# Antibody mutations at the interface with a Maritalea DUF1801 protein

The target was the DUF1801 domain-containing protein from Maritalea: MSVVQTLILKIKAKTHLSDIIDQKIGEYQTAHRDVLCQLRALIHQVGANTAGCGQIVEALKWNQISFLTQKPKSGTTIRFDKNSSGTISLYVNCNTSLIERFRHHYPKDFTYIGTREVVLPADLSVVKTELAHMIAMALTYHQNKRNQI

The starting antibody Fv, with its heavy chain (HC) and light chain (LC) each numbered sequentially: VH: EVQLQESGPSLVKPSQTLSLTCSVTGDSRYVRYLSWIRKFPGNKLEYMGYIELNGNTYYHPSLKSRISITRDTSKNQHYLQLSSVTTEDTATYYCANWSGEYWGEGTLVTVSA VL: DIVLTQSPATLSVTPGDSVSLSCRASQSVYQLLHWYQQKSHESPRLLIKYASIRASGIPSRFSGSGSGTDFTLSINSVETEDFGMYFCQQDYKEPYTFGGGTKLEIK

Predicted structure:
Amino acid sequence: MSVVQTLILKIKAKTHLSDIIDQKIGEYQTAHRDVLCQLRALIHQVGANTAGCGQIVEALKWNQISFLTQKPKSGTTIRFDKNSSGTISLYVNCNTSLIERFRHHYPKDFTYIGTREVVLPADLSVVKTELAHMIAMALTYHQNKRNQI
Amino acid sequence: EVQLQESGPSLVKPSQTLSLTCSVTGDSRYVRYLSWIRKFPGNKLEYMGYIELNGNTYYHPSLKSRISITRDTSKNQHYLQLSSVTTEDTATYYCANWSGEYWGEGTLVTVSA
Amino acid sequence: DIVLTQSPATLSVTPGDSVSLSCRASQSVYQLLHWYQQKSHESPRLLIKYASIRASGIPSRFSGSGSGTDFTLSINSVETEDFGMYFCQQDYKEPYTFGGGTKLEIK
Repeated sequence: MSVVQTLILKIKAKTHLSDIIDQKIGEYQTAHRDVLCQLRALIHQVGANTAGCGQIVEALKWNQISFLTQKPKSGTTIRFDKNSSGTISLYVNCNTSLIERFRHHYPKDFTYIGTREVVLPADLSVVKTELAHMIAMALTYHQNKRNQI
Repeated sequence: EVQLQESGPSLVKPSQTLSLTCSVTGDSRYVRYLSWIRKFPGNKLEYMGYIELNGNTYYHPSLKSRISITRDTSKNQHYLQLSSVTTEDTATYYCANWSGEYWGEGTLVTVSA
Repeated sequence: DIVLTQSPATLSVTPGDSVSLSCRASQSVYQLLHWYQQKSHESPRLLIKYASIRASGIPSRFSGSGSGTDFTLSINSVETEDFGMYFCQQDYKEPYTFGGGTKLEIK
């Protein structure tokens, strides 16, 4: 691969970051794509309507669809991916107290695995309010930790 | 899996408070987030506000001084109150769930002397 | 407030035609754009959620596309029951808003 071709690939990757997330979603089976599209939309909805939340940044982390905050870095990274049971899970940093807090608030609405994973139902409409709250906690984790929320 | 039905008076005098009820039957998980929307003459839709399961509300800024959305979970009912109404509040009022997949039938409220 | 501009205001077609309805947002709403149909004397009916996902029970002749600011609802081979009003709606940022609507009518 020539230096020019390498530069072209870097420019295309930079200018198509949102397209890269669309492309990544397209690698999933149809039922998972719909869930991932809804989750992506919900992240942006919660971020826009949660006080103190920084700007949402989409990325691929460990080849997983990921959402970060910046200006300010108000929360911890949220990731979504297919799990071993064939559904979609929400993942958070295992060094946070988030899974423990989620389990405390919503002990029966979700299945929690270890310290980083929330197994999501196939129909998100039945848990939207709970999921939005969990996302808000993650996106403001560093602020809420100072305030003990 | 859920059904919504608005009820309340169809005629309200100016300066009075408009009070509507949304009755919920079926799987109440679909209405943990419930919205009120109105459609004016001329097909203009306005999202009035919503209430979440935890009781937090959102109100459209233009209505914030006059609107109250509340609920009674034991009765599976949600309530809209709009104070100090004028003829400009004449509209069809709907309740709907967060996803927009379930709407009430709507109720026309006319504000007239 | 995020303004949603729908065009055309009225679209006159013959059953069997394929049509596209436009909704443009005054700022990005990401994929948080939904399409509703409302026929005379009925409640709004959700057609497309999150720009491109058909709601339950919606025929495959309806499809949605777009993200950010420019969105399209497509109806492939319009049927007589499809005539009525079509609204886009954003719930990305409060206050949530609707477009002014497109009337789909028989030619």

All structures and binding outcomes here were computed, and none was measured.

## CDR-L2, CDR-H1 and CDR-H2

The first design changed LC K to L at position 49 and Y to T at position 50, and predicted binding was far weaker than for the starting baseline. Framework residue LC K49 had only grazed target Q38, whereas LC Y50 had packed against target Q38 and A41. The variant could not be placed reliably. Threonine may be too small to cover this helical surface, although neither mutation was isolated.

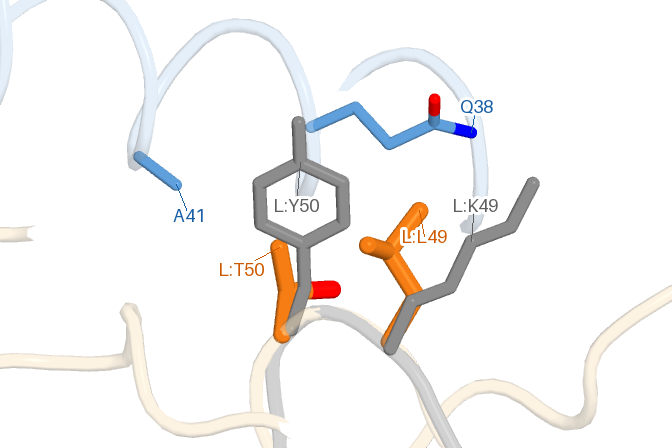
LC Y to T at position 50 and K to L at position 49, laid onto the baseline pose near target Q38 and A41, with old side chains gray, new ones orange and target residues blue. Only one of the repeated predictions is pictured each time, with dashes for its possible hydrogen bonds; the text follows the consensus of the predictions, so the two can differ.

HC Y to R at position 30, with N to F at position 54, was predicted to boost binding. HC Y30 had hydrogen-bonded to target D123 and packed against V126; arginine only brushed these and S125. HC N54 had lacked a steady partner, but phenylalanine rested on target H133, plausibly adding buried surface. HC Y33 and W98 also gained packing on target T129, and W98 on target Q45, while HC R32 lost its salt bridge to target D109. Both mutations entered the baseline.

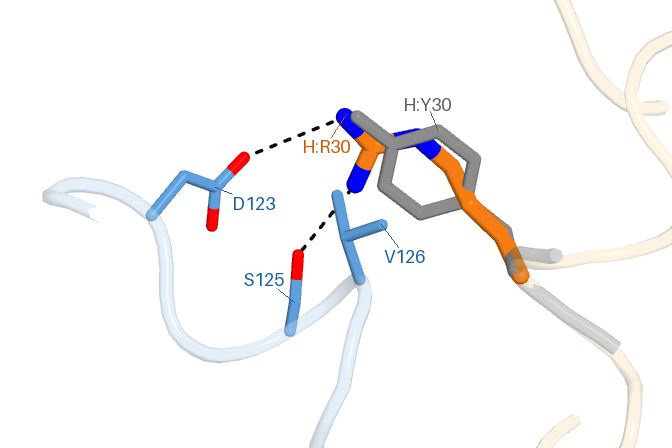
HC Y to R at position 30, with target D123, S125 and V126.

## CDR-L3 and the HC loops

Combining HC F to M at position 54 with LC D to E at position 91 and Y to P at position 96 was predicted to destabilize the complex severely. In the baseline, HC F54 lay against target H133, LC D91 hydrogen-bonded to target Q45, and LC Y96 skimmed target Q45 and N49. No dependable binding mode emerged. Ring loss, a longer acid or proline's backbone constraint could each have contributed.

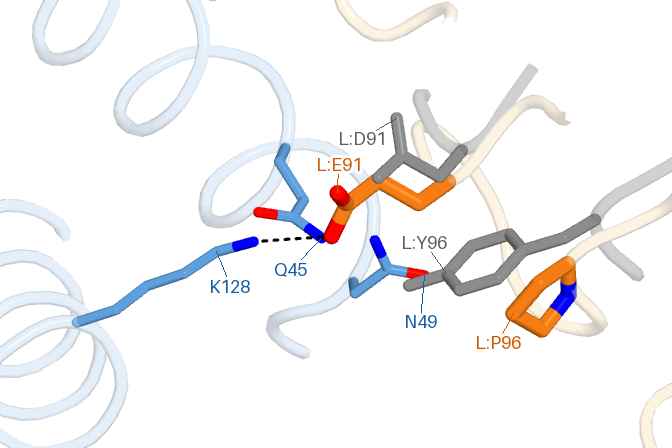
LC D to E at position 91 and Y to P at position 96, with target Q45, N49 and K128.

Predicted affinity decreased sharply with HC R to Y at position 29 and LC Y to S at position 96. HC R29 had made only marginal contact with target V126, as had LC Y96 with target Q45 and N49. The variant's placement was uncertain, and these light contacts did not explain so large a loss.

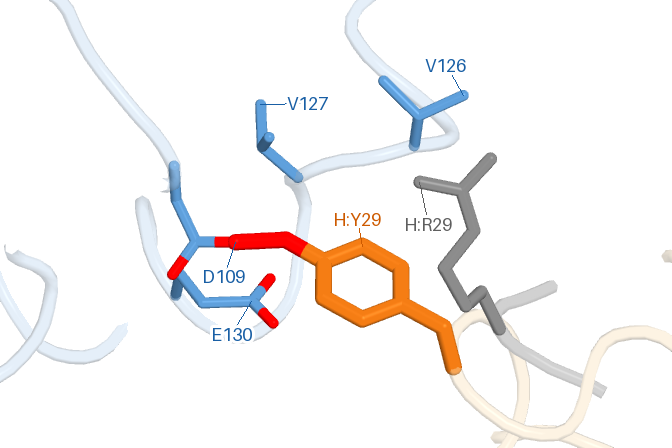
HC R to Y at position 29, with target D109, V126, V127 and E130.

For HC R to Y at position 32 and LC Y to H at position 30, the predicted effect was strongly negative. HC R32 had formed a salt bridge with target E130, and LC Y30 had packed against target H44. The complex could not be modelled with confidence. Tyrosine cannot supply the charge for that bridge, a likely cost, though the smaller LC ring may also have mattered.

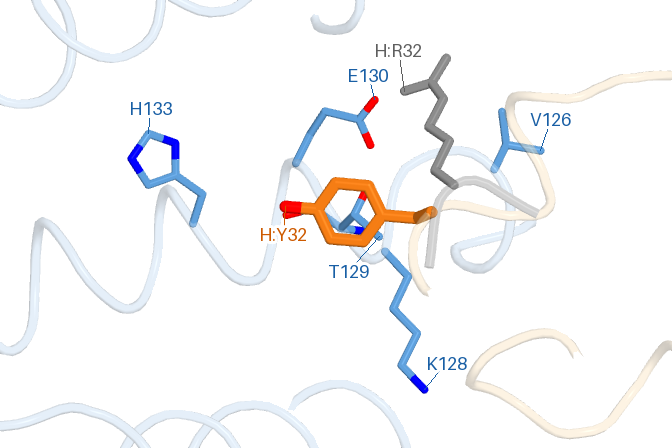
HC R to Y at position 32, laid onto the baseline pose near target T129 and E130.

## LC contacts around target A41, and CDR-H1

On its own, LC Y to R at position 50 was predicted to diminish binding greatly, and it left no reliable pose. The tyrosine had packed against target Q38 and A41 and hydrogen-bonded to K128. Arginine may have lost that flat packing surface while bringing a positive charge close to the target lysine.

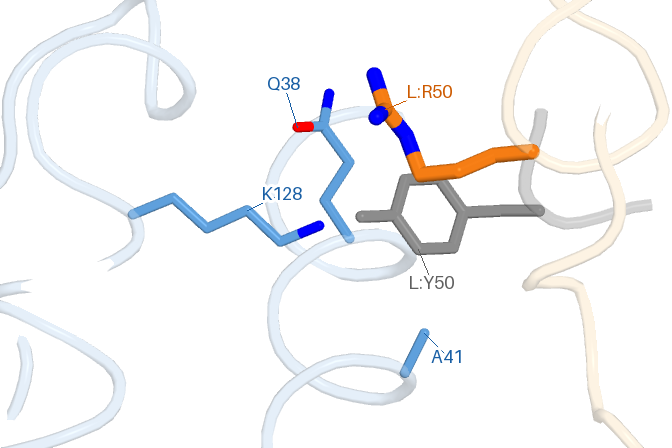
LC Y to R at position 50, with target Q38, A41 and K128.

HC R to Y at position 29 and LC L to I at position 32 together gave much weaker predicted binding. HC R29 had grazed target V126, and LC L32 had sat against target A41, H44 and Q45. Isoleucine branches closer to the backbone and might crowd this helix, but the variant's position was unresolved and the HC mutation could also have been responsible.

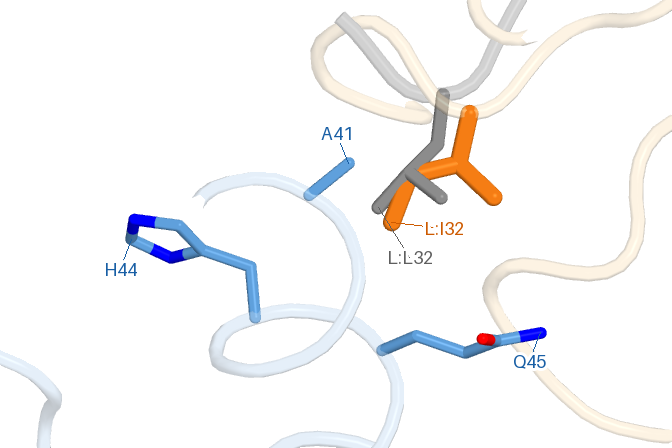
LC L to I at position 32, with target A41, H44 and Q45.

When HC R to P at position 29 accompanied LC L to I at position 32, predicted affinity again decreased steeply. The same baseline contacts were at stake, and no credible arrangement was obtained. Both isoleucine designs also removed HC R29, so the two positions could not be separated.

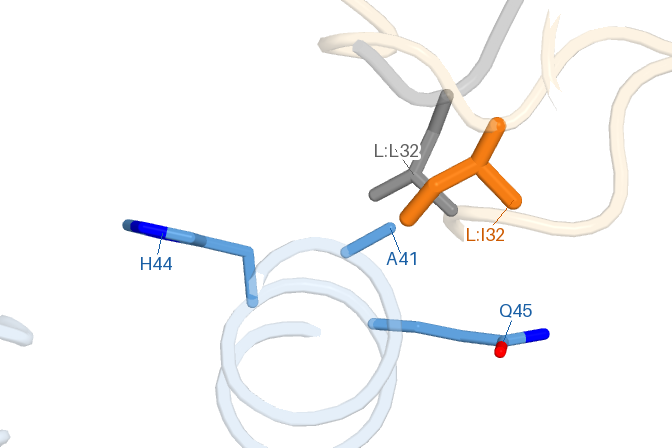
LC L to I at position 32, shown beside target A41, H44 and Q45.

HC R to L at position 32, with LC Y to W at position 50, was predicted to destabilize the complex greatly. Leucine could not pair with target E130, and tryptophan lacked the hydroxyl that probably linked LC Y50 to target K128. The larger ring might also fit poorly against target Q38 and A41, although no trustworthy pose was available to check this.

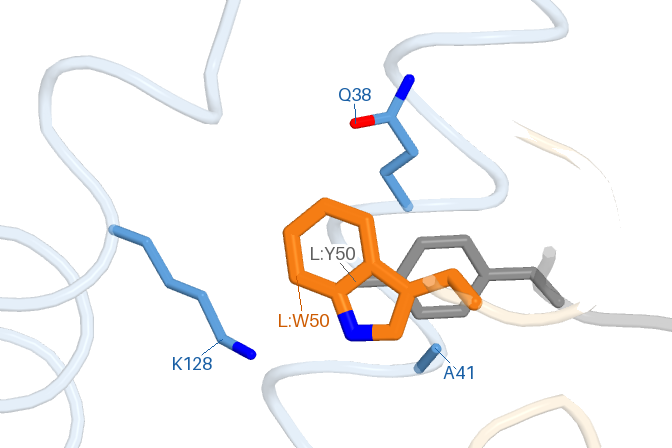
LC Y to W at position 50, with target Q38, A41 and K128.

## HC contacts around target T129 and E130

HC Y to L at position 33 left predicted binding essentially unchanged. Both side chains packed against target T129, suggesting that this contact did not require a ring, although HC W98 lost its own packing there. The baseline kept tyrosine.

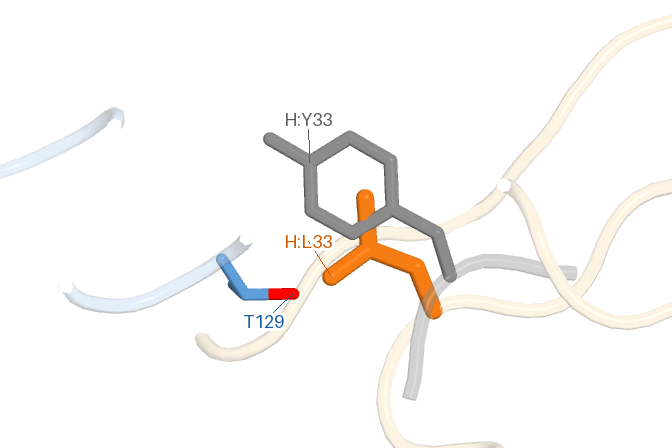
HC Y to L at position 33, with target T129.

With HC R to K at position 32, L to H at position 53 and E to D at position 101, predicted affinity increased. Lysine kept the salt bridge to target E130, though not arginine's packing. HC L53 had leaned on target Y106, whereas histidine met target T129. Either acid at HC 101 only brushed target S125. Conserving the charge at HC 32 probably helped, but the gain could not be assigned to one mutation. All three were carried forward.

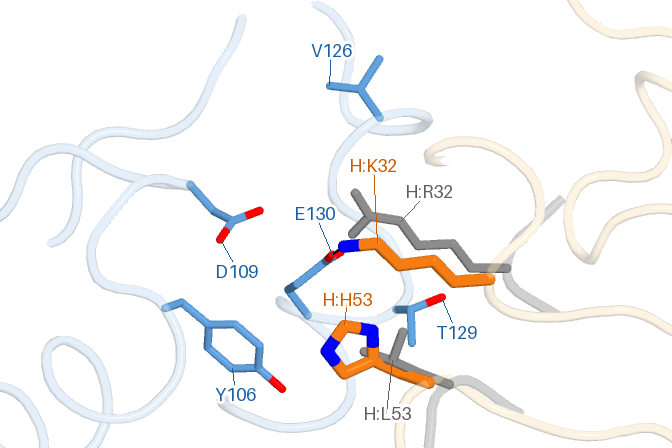
HC L to H at position 53 and R to K at position 32, with target Y106, T129 and E130.

## CDR-L1 and the target backbone

The predicted effect of LC L to N at position 32 was positive, and this design became the baseline. Leucine had packed against target A41, H44 and Q45. Asparagine kept only the A41 packing but added a hydrogen bond to that residue's backbone. A well-placed amide apparently suited this helix better than broader nonpolar contact.

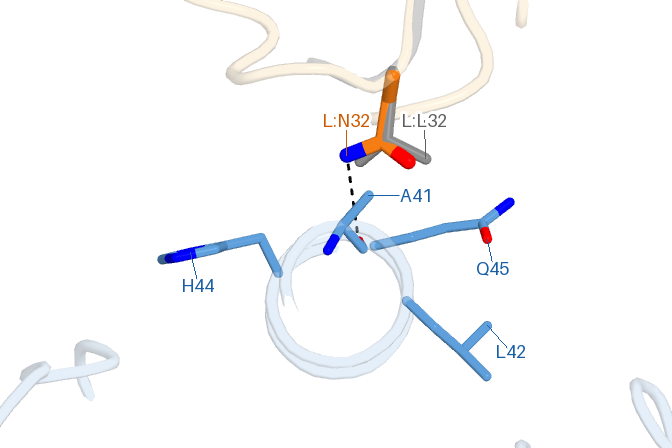
LC L to N at position 32, with target A41, L42, H44 and Q45.

## CDR-H2, CDR-H3 and the LC loops

HC N to L at position 56 was predicted to diminish binding. Neither side chain contacted the target consistently, yet HC W98 lost packing against target L42, T129 and A132. The effect was probably indirect, perhaps through a shift in the loops.

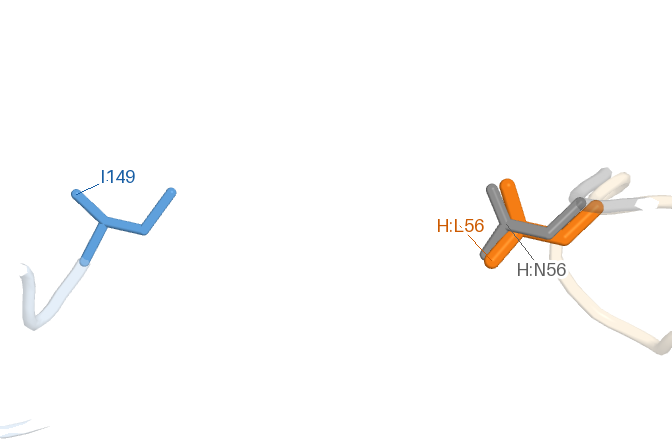
HC N to L at position 56, with target I149.

Predicted binding was stronger with HC E to N at position 52 and S to D at position 99. HC 52 had no steady partner before or after. HC S99 had skimmed target S125 and K128, whereas aspartate formed a salt bridge with K128. HC K32 also gained a hydrogen bond to the target V126 backbone. The new charge pair was a plausible contributor, though it was not tested alone, and both mutations joined the baseline.

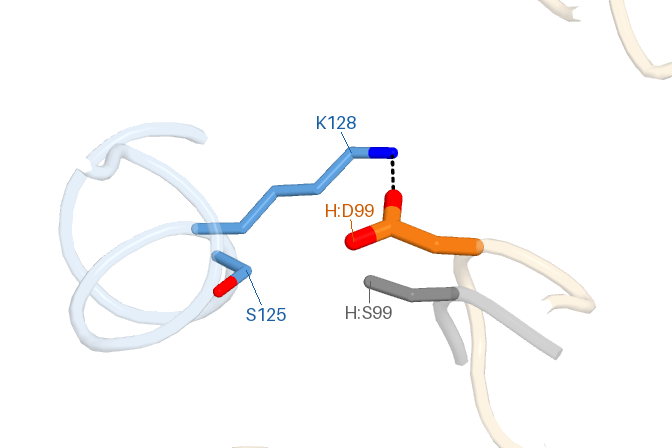
HC S to D at position 99, with target S125 and K128.

HC D to Y at position 99 and LC Y to R at position 96 had a large negative predicted effect. The salt bridge to target K128 gave way to tyrosine packing against S125 and K128. LC Y96 had by then formed a hydrogen bond to target Q45, but arginine found no stable partner. HC W98 also lost its packing on target L42. The added ring contact apparently did not offset these losses.

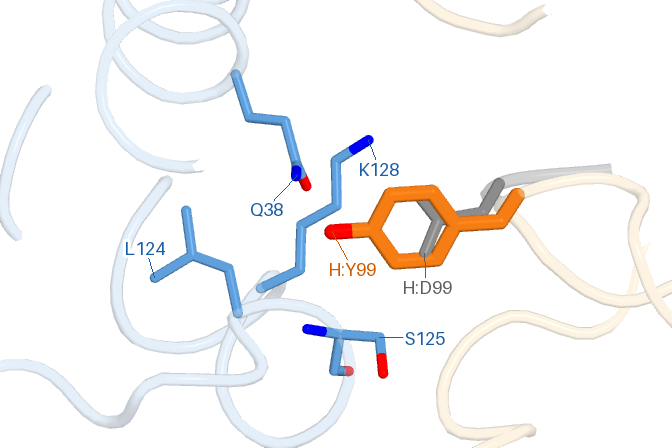
HC D to Y at position 99, with target Q38, S125 and K128.

HC F to Y at position 54, with LC N to D at position 32 and Y to N at position 92, was predicted to diminish binding severely. HC F54 had packed against target Y106 and H133, and LC Y92 against target H44 and A48, with a backbone hydrogen bond to N49. The variant had no convincing placement. Aspartate cannot donate the hydrogen bond that LC N32 likely gave the target A41 backbone, but the other mutations may have shared the cost.

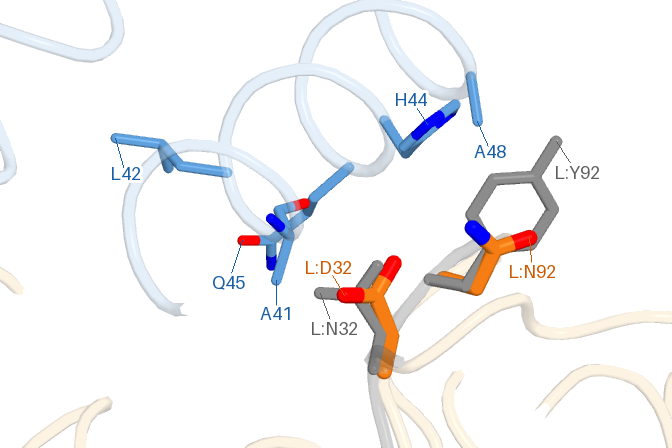
LC N to D at position 32 and Y to N at position 92, laid onto the baseline pose near target A41, H44 and A48.

## The interface as a whole

The best design was the baseline established by the mutations at HC 52 and 99. Its interface was modelled with confidence, and its predicted binding was far stronger than at the start.

Its sequence was: VH: EVQLQESGPSLVKPSQTLSLTCSVTGDSRRVKYLSWIRKFPGNKLEYMGYINHFGNTYYHPSLKSRISITRDTSKNQHYLQLSSVTTEDTATYYCANWDGDYWGEGTLVTVSA VL: DIVLTQSPATLSVTPGDSVSLSCRASQSVYQNLHWYQQKSHESPRLLIKYASIRASGIPSRFSGSGSGTDFTLSINSVETEDFGMYFCQQDYKEPYTFGGGTKLEIK

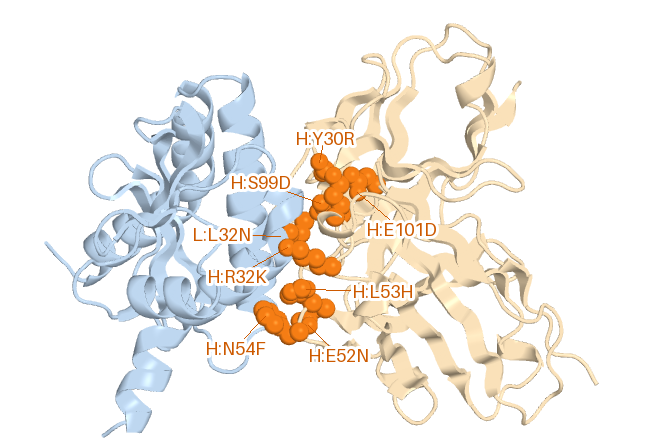
The whole final complex, with the target pale blue, the binder pale orange and side chains that differ from the start as orange spheres.

The predictions favored complementary charges along the target's 123–130 stretch: HC R30, which ultimately formed a salt bridge with target D123, HC K32 opposite target E130, and HC D99 opposite target K128. Rings supplied much of the packing, with HC F54 on target Y106 and H133, and HC W98 against target L42, Q45, K128 and A132. HC 33 accepted tyrosine or leucine.

Along the target helix bearing A41, the predictions favored an amide at LC 32, hydrogen-bonded to the target backbone, and tyrosine at LC 50. LC Y30 and Y92 covered target H44, LC D91 and Y96 hydrogen-bonded to target Q45, and the backbones of LC 92 and 94 engaged target N49.

The clearest mutations to avoid, each predicted to weaken binding alone, were arginine at LC 50 and leucine at HC 56. Removing the positive charge at HC 32, or replacing HC R29, HC F54 or LC Y96, was also disfavored, but that evidence came only from combined mutations.